Antibody Fv edits against an ABM domain-containing protein

A glutamate on one helix of the target, an ABM domain-containing protein, meets both chains of the starting antibody, lying against a VH arginine and hydrogen bonding to a VL tyrosine. Every structure here is modelled, and every binding outcome is predicted from those models rather than measured.

Target sequence: MYLIRRTYKTKPYEAVNVAKLVKEQADMYTSIGHRSECRVYYNNGTNPGDLNRVYLEWTAEVFDNPSRDGNEIPKEIMELGAKYRPLLDTENGASNWIEFWTILD

Starting Fv: VH: QLQLQESGPGLVKPSETLTLTCTVSGGSVSSSGYAWVWIRQPPGKGLEWIGHIRSFELTNYNPSLKSRVTVSVDTSKNQFSLKLNSVAATDTALYYCARMHLTAKGTGIDIWGQGTLVTVSS VL: QSALTQPASVSGSPGQSITISCTGTSSDIGAYNAVSWYQQHPGKAPELMIYKVSNRPSGVSDRFSGSKSGNTASLTISGLQAEDEADYYCSSYDTNGYVVFGGGTKLTVL

A model of the two together, with the target as the first chain:
């Protein structure tokens, strides 16, 4: 069992707006059977740690890439991506990334 | 319990604009994870998807109707609406408003209004 | 736009099983696991019976089951009862984001 996390680095004050858009996009993936139910987080404070982050998490038994063919992606997923992409912080490296965590029993 | 109720005219003249409104009660039209859908059924015929609207005003429309149709949301009244321009006799149908879930329940249309009959006649 | 193909009618006797087919394309049924089935009794709104190919909403009898293979989805009703006499519609989400319905199947219980 794996926990899969995508992290989004946002511009200041945009984490909540990105989180709402990411949640809608994730629900679309779940609704068409491509992904298990997701959780989306953004933090309201940290000490220490990183501000301006949105986290999208789900679990899976195997590694899978839901976007391997662009023609299979619903229009709404692309439209939601286009709405939050300008809200991401691109100044210092990648604005988003994916991690695969092993869940210990 | 979330309920949907259609309202609007029962009779519309050819070439006029049909406007229908759906009132959402027991829930919010702004809830994430749903689309708000218009579907019609001509007498004795099958179901036809007209269009829907979801969060962030994302719309999609049946391509055969796209040039004449607009779906919109009024969050202050907790309603969503259908506007169909330039109606003809072939637009005579039972019109449903409905909710489509976009969550772990998939893309199913789980809540339907009772339907309102619209007749296009001169 | 394009409709999913269903038989116009099917019939069965009480206690039998029947299957209603729904054929689409690689751009709808073949693309996603987003097939839904609706039951419509005369004079009433449709009711969701199956979503996400094979899932039943709460309150729907386990006599109703769904599946798909390739571009064809199927609704199976086992232990057929008189109240199952209705119109049945399949639906799918397509790669353009359209909702596509089948033409409907009238089920008669003899």
């Amino acid at each position: 069992m794996y926990l899969i996390r995508r992290t989004y680095k946002t511009k200041p004050y945009e984490a909540v707006n990105v989180a709402k858009l990411v949640k809608e996009q994730a629900d679309m993936y779940t609704s068409i059977g491509h992904r298990s139910e997701c959780r989306v987080y953004y933090n309201n404070g940290t000490n220490p740690g990183d501000l301006n982050r949105v986290y999208l998490e789900w679990t899976a038994e195997v590694f899978d890439n839901p976007s391997r063919d662009g023609n299979e992606i619903p229009k709404e997923i692309m439209e939601l991506g286009a709405k939050y992409r300008p809200l991401l912080d691109t100044e210092n490296g990648a604005s988003n990334w994916i991690e695969f965590w092993t869940i210990l029993d | 319990q979330l309920q949907l109720q259609e309202s609007g005219p029962g009779l519309v003249k050819p070439s006029e604009t049909l406007t229908l409104t759906c009132t959402v009660s027991g829930g919010s039209v702004s809830s994430s994870g749903y689309a708000w859908v218009w579907i019609r059924q001509p007498p004795g015929k099958g179901l036809e998807w007209i269009g829907h609207i979801r969060s962030f005003e994302l719309t999609n429309y049946n391509p055969s109707l796209k040039s004449r149709v607009t779906v919109s949301v009024d969050t202050s009244k907790n309603q969503f609406s259908l506007k169909l321009n330039s109606v003809a006799a072939t637009d005579t149908a039972l019109y449903y408003c409905a909710r489509m879930h976009l969550t772990a329940k998939g893309t199913g249309i789980d809540i339907w209004g009772q339907g309102t009959l619209v007749t296009v006649s001169s | 736009q394009s409709a999913l193909t269903q038989p116009a009618s099917v019939s069965g006797s009480p206690g039998q099983s029947i299957t209603i087919s729904c054929t689409g394309t690689s751009s709808d049924i073949g693309a996603y696991n987003a097939v839904s089935w609706y039951q419509q009794h005369p004079g009433k709104a449709p009711e969701l019976m199956i979503y996400k190919v094979s899932n039943r909403p709460s309150g729907v009898s386990d006599r109703f089951s769904g599946s798909k293979s390739g571009n064809t989805a199927s609704l199976t009703i086992s232990g057929l009862q008189a109240e199952d006499e209705a119109d049945y519609y399949c639906s799918s989400y397509d790669t353009n984001g359209y909702v596509v319905f089948g033409g409907g199947t009238k089920l008669t219980v003899l």

Numbering is sequential along each chain. Binder residues carry VH or VL, and unprefixed residues belong to the target. At the start, VH R54 and VL Y93 meet that glutamate, E76. VH F56 and VH L58 cover helical surface around L80 and K83, while CDR-L1 rests on I32.

Mutant 1. VL G97->F, in CDR-L3, is predicted to improve binding and becomes the current lead. Glycine only grazes E76, whereas the phenyl ring lies against M28, Y29, I32, P74 and I77, probably filling a vacant hydrophobic patch. VH H52 and VH T59 gain hydrogen bonds to E76 and K75, respectively, while VL Y32 loses its bond to the E72 backbone.

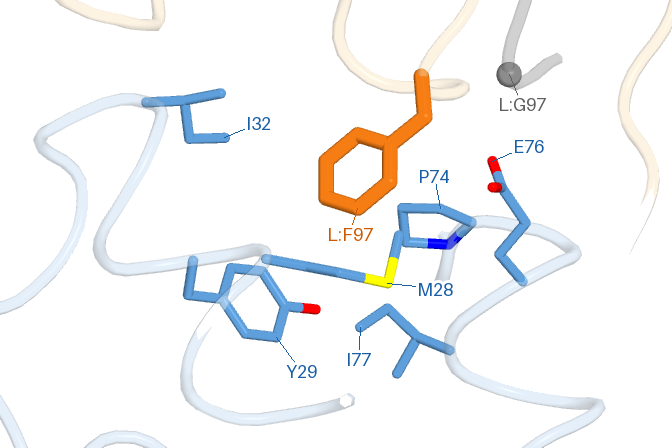
VL G97->F near M28, Y29, I32, P74 and I77, with the old side chain gray, the new one orange and target residues blue. These views use one predicted model apiece and draw its polar contacts as dashes; the text follows the consensus of the predictions, so the two can differ.

Mutant 2. VH R54->M, in CDR-H2, scores far below the current lead. Arginine forms a salt bridge with E24 and lies against M28 and E76. The methionine mutant has no reliable pose, so its contacts are unknown, but removing a positive charge between two glutamates is a plausible cost.

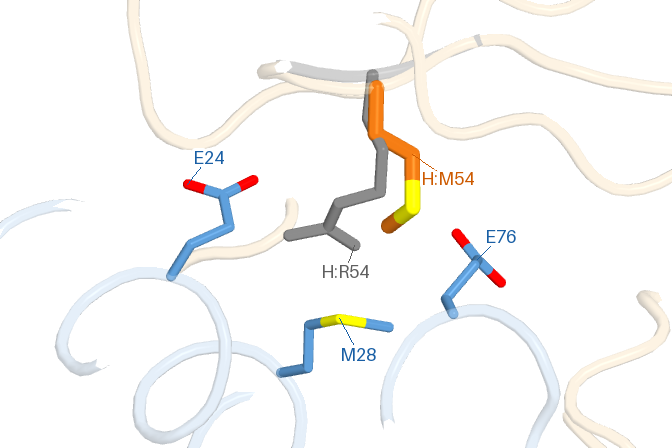
VH R54->M, overlaid on the earlier design's pose, with E24, M28 and E76.

Mutant 3. With VH L102->Y, in CDR-H3, predicted affinity is much higher, and the edit joins VL F97 in the current lead. Leucine only skims D27 and S31. Tyrosine reaches E24 and M28 and hydrogen bonds to E24. A ring with a polar tip seems well matched to a methionine beside a carboxylate.

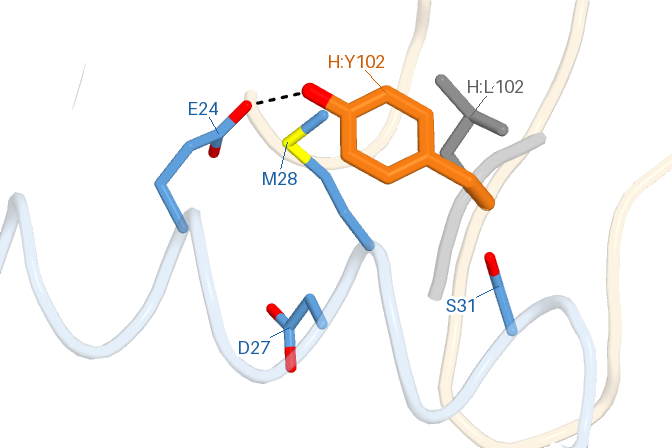
VH L102->Y beside E24, D27, M28 and S31.

Mutant 4. VH Y102->N gives weaker predicted binding, so tyrosine stays. Asparagine gives up the E24 hydrogen bond and the packing on E24 and M28, leaving faint contact with D27 and S31, as leucine had. Both shorter side chains, polar and nonpolar, appear to lack the necessary reach.

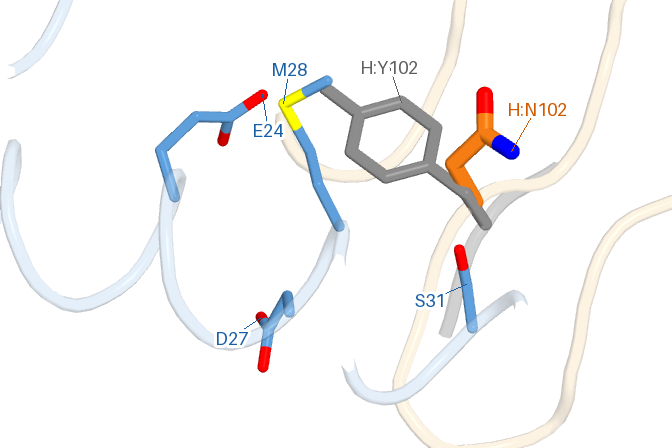
VH Y102->N with E24, D27, M28 and S31.

Mutant 5. VH T103->H, in CDR-H3, scores below the current lead. Threonine brushes T30 and S31, and histidine is similarly marginal at D27 and S31. However, VH T107 loses its packing and backbone hydrogen bond with S31, and VL F97 loses Y29. The larger ring may unsettle the loop.

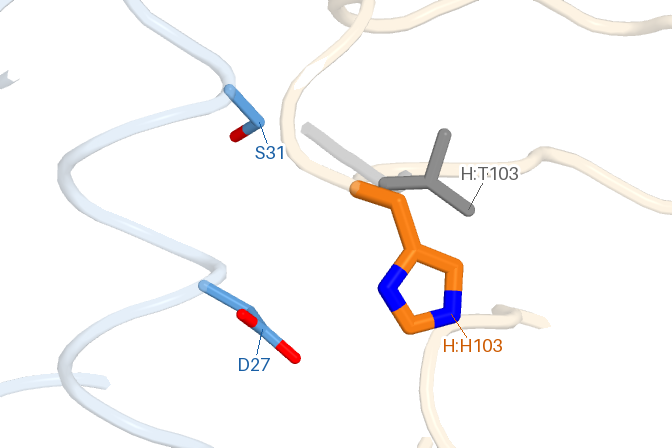
VH T103->H near D27 and S31.

Mutant 6. For VH L58->Y, in CDR-H2, predicted affinity is much lower. Leucine sits against E79 and L80, while the tyrosine mutant cannot be placed with confidence. The ring may be too bulky for this stretch of helix.

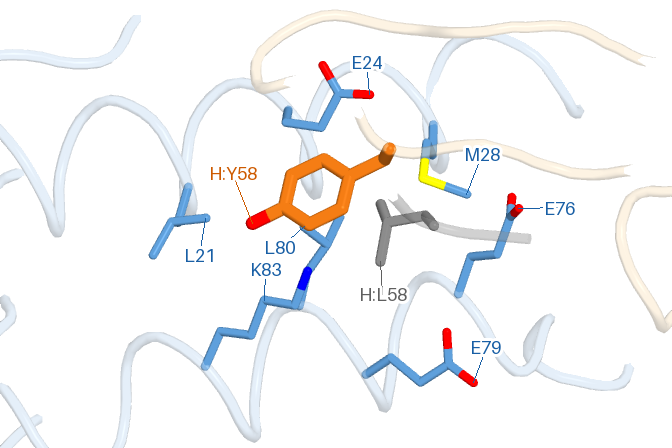
VH L58->Y with target residues including E79, L80 and K83.

Mutant 7. VH F56->S, in CDR-H2, is predicted to impair binding severely. Phenylalanine covers K20, L21, E24 and K83. Serine instead hydrogen bonds to E24 through side chain and backbone, and VH S55 bonds there too. Meanwhile VH Y102 loses its bond to E24, VH T59 loses its bonds to K75, and VH K66 approaches the like-charged K75. The new polar contacts apparently cannot repay these losses and the missing aromatic cover.

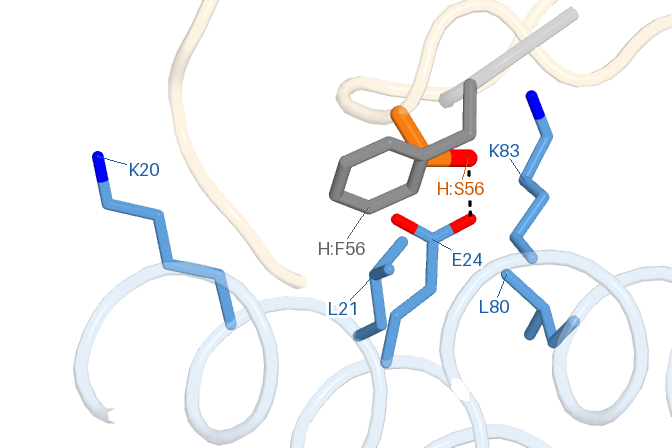
VH F56->S among K20, L21, E24, L80 and K83.

Mutant 8. After VH S55->N, in CDR-H2, predicted binding is weaker. Both side chains make only glancing contact with E24. VL F97 loses its contact with Y29, but nothing at the edited position explains the drop.

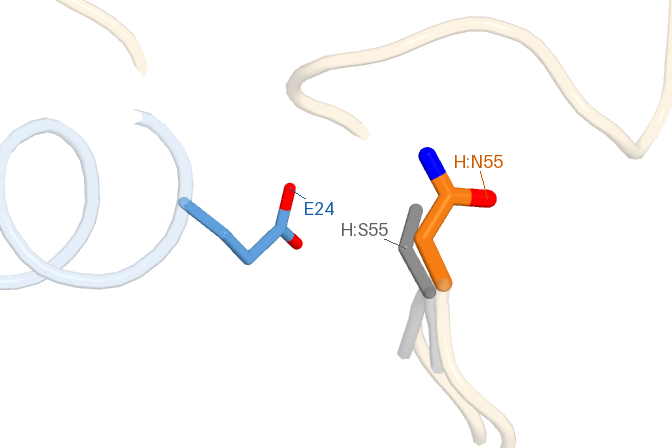
VH S55->N next to E24.

Mutant 9. VH L58->E scores far below the current lead. No dependable pose emerges to compare with leucine's packing on E79 and L80. A carboxylate here might be repelled by E79 and would be a poor partner for L80.

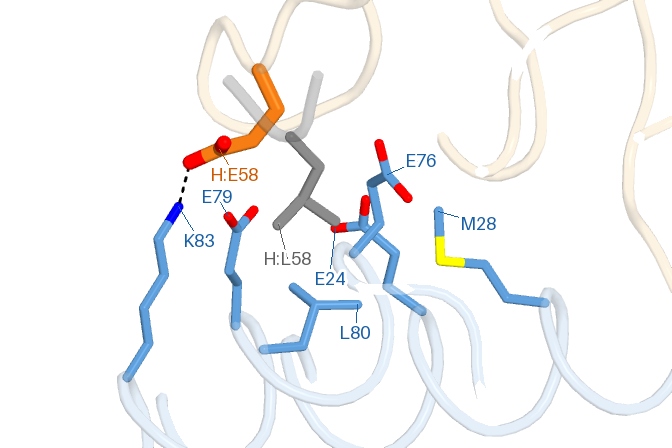
VH L58->E with target residues including E76, E79, L80 and K83.

Mutant 10. VH L58->R makes predicted binding much weaker. Arginine could in principle pair with E79, yet the mutant's placement is uncertain. Since aromatic, acidic and basic replacements all fall well short, leucine's compact, nonpolar fit on E79 and L80 probably matters more than charge pairing.

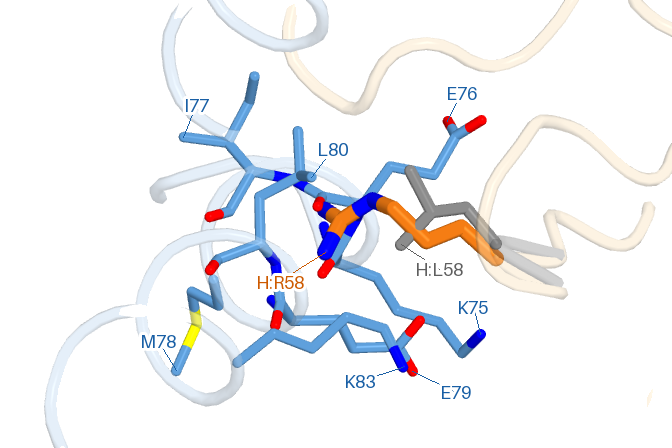
VH L58->R, overlaid on the earlier design's pose, near E76, E79, L80 and K83.

Mutant 11. With VL F97->M, predicted affinity is far lower. Methionine keeps M28 and P74 and adds E76, but leaves Y29, I32 and I77. VH N60 also loses its hold on E76, and VH T59 a hydrogen bond to K75. Hydrophobicity alone seems insufficient, as neither methionine nor glycine spans this patch like the ring.

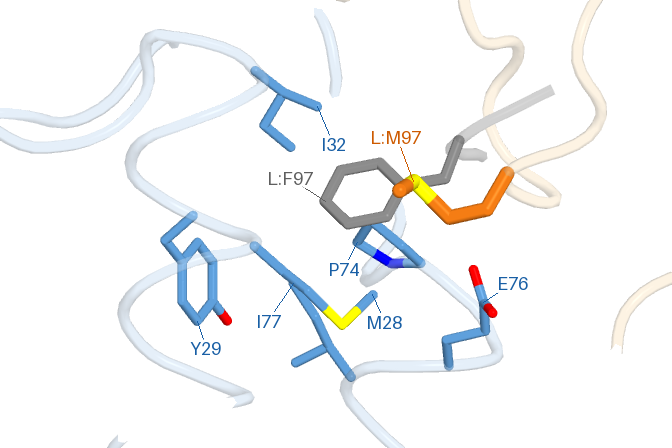
VL F97->M among M28, Y29, I32, P74, E76 and I77.

Mutant 12. VH G106->T, in CDR-H3, is predicted to impair binding greatly. Glycine lightly touches S31, whereas threonine makes no consistent target contact. The backbone bond between VH T107 and S31 disappears, along with a VH T59 bond to K75 and VL F97 packing on Y29. Glycine may permit a loop shape that a branched side chain resists.

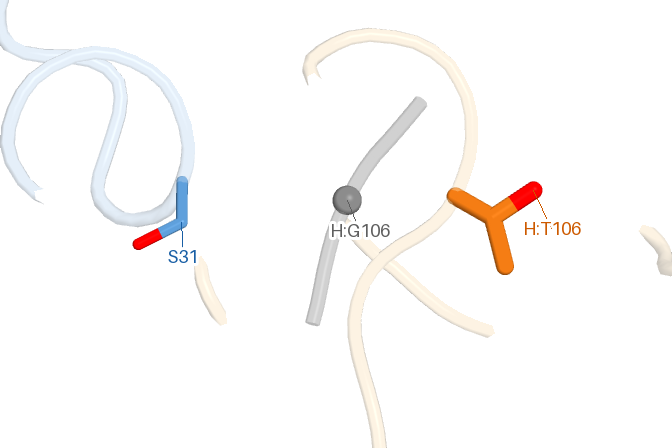
VH G106->T beside S31.

Mutant 13. VL T95->V, in CDR-L3, leaves predicted affinity essentially unchanged and is not carried forward. These similarly shaped residues both sit at the fringe of E72 and P74, which suggests that the hydroxyl contributes little.

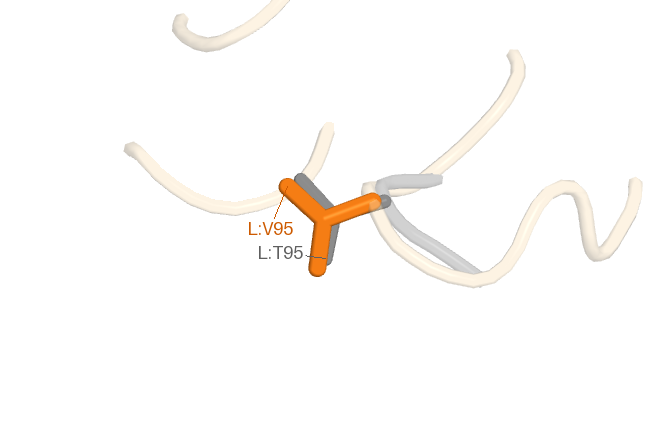
VL T95->V, with no target residue close enough to be drawn.

Mutant 14. For VH R54->N, predicted binding is much weaker. In the current lead, arginine lies against M28 and E76, and its salt bridge is now with E76. Asparagine scarcely reaches E24 and M28. New contacts elsewhere, including a VH G33 backbone bond to E24, do not compensate. Together with the methionine mutant, this points to a need for both length and positive charge.

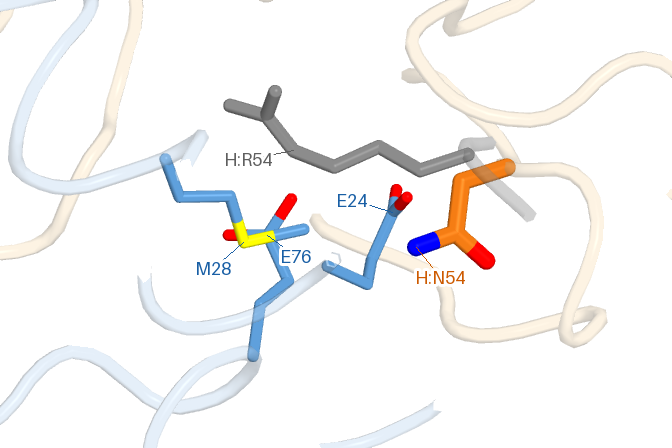
VH R54->N with E24, M28 and E76.

Mutant 15. VL Y32->V, in CDR-L1, scores about level with the current lead, which is retained. Valine keeps the contact with I32 but drops H34, which gains a hydrogen bond from the VL A31 backbone. At S31, VH T107 trades its packing and backbone bond for a side-chain bond, and VH Y102 adds packing. These exchanges may roughly cancel.

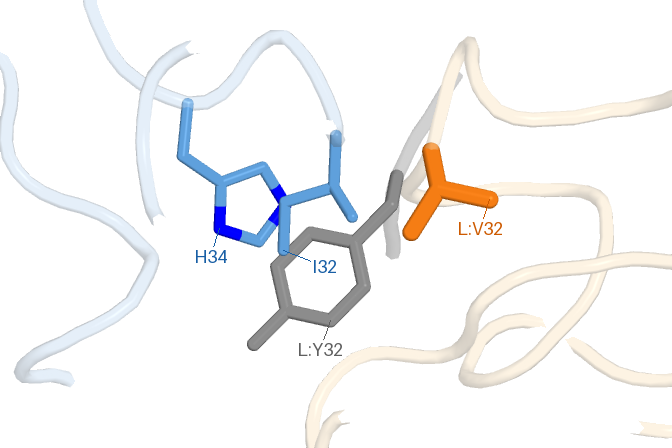
VL Y32->V beside I32 and H34.

Mutant 16. VH S55->I makes little difference to predicted binding, so serine stays. Isoleucine rests against E24, which serine hardly meets, but neighbouring VH F56 loses K20. The gain and loss plausibly offset each other.

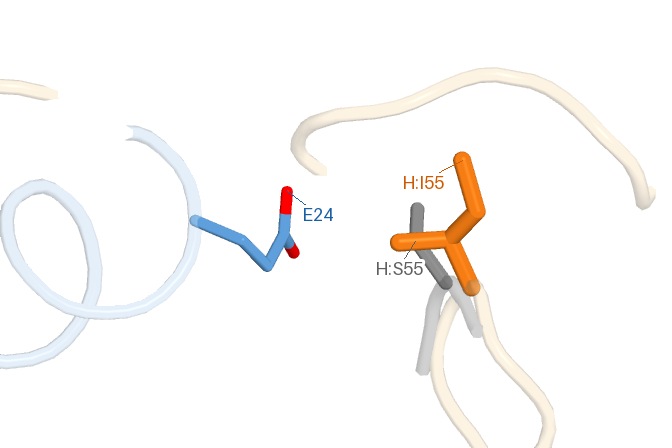
VH S55->I next to E24.

The best design overall is mutant 3, which carries VL G97->F and VH L102->Y. Its predicted affinity is much higher than that of the start, and its modelled interface is moderately confident.

Final Fv: VH: QLQLQESGPGLVKPSETLTLTCTVSGGSVSSSGYAWVWIRQPPGKGLEWIGHIRSFELTNYNPSLKSRVTVSVDTSKNQFSLKLNSVAATDTALYYCARMHYTAKGTGIDIWGQGTLVTVSS VL: QSALTQPASVSGSPGQSITISCTGTSSDIGAYNAVSWYQQHPGKAPELMIYKVSNRPSGVSDRFSGSKSGNTASLTISGLQAEDEADYYCSSYDTNFYVVFGGGTKLTVL

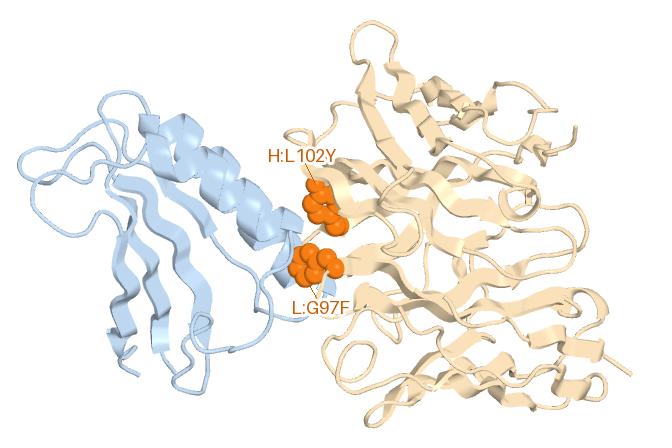
The whole final complex, with the target pale blue, the binder pale orange, and VL F97 and VH Y102 as orange spheres.

Against this target, the predictions favor aromatic side chains at three positions: phenylalanine at VL 97 across M28, Y29, I32, P74 and I77; tyrosine at VH 102, reaching M28 and bonding to E24; and phenylalanine at VH 56 over K20, L21, E24 and K83. They also favor a long, positive arginine at VH 54 near E24 and E76, a compact leucine at VH 58, and glycine at VH 106, which may help VH T107 keep its backbone bond to S31. Hydrogen bonds from VH H52 and VH N60 to E76, and from VH T59 to K75, support this core, as do CDR-L1 contacts with I32.

The periphery is more forgiving, accepting valine at VL 32 or VL 95 and isoleucine at VH 55 without predicted gain, though asparagine at VH 55 and histidine at VH 103 are disfavored. Above all, the predictions argue against shrinking the core aromatics, neutralizing VH R54, putting a ring or a charge at VH 58, or adding a branched side chain at VH 106.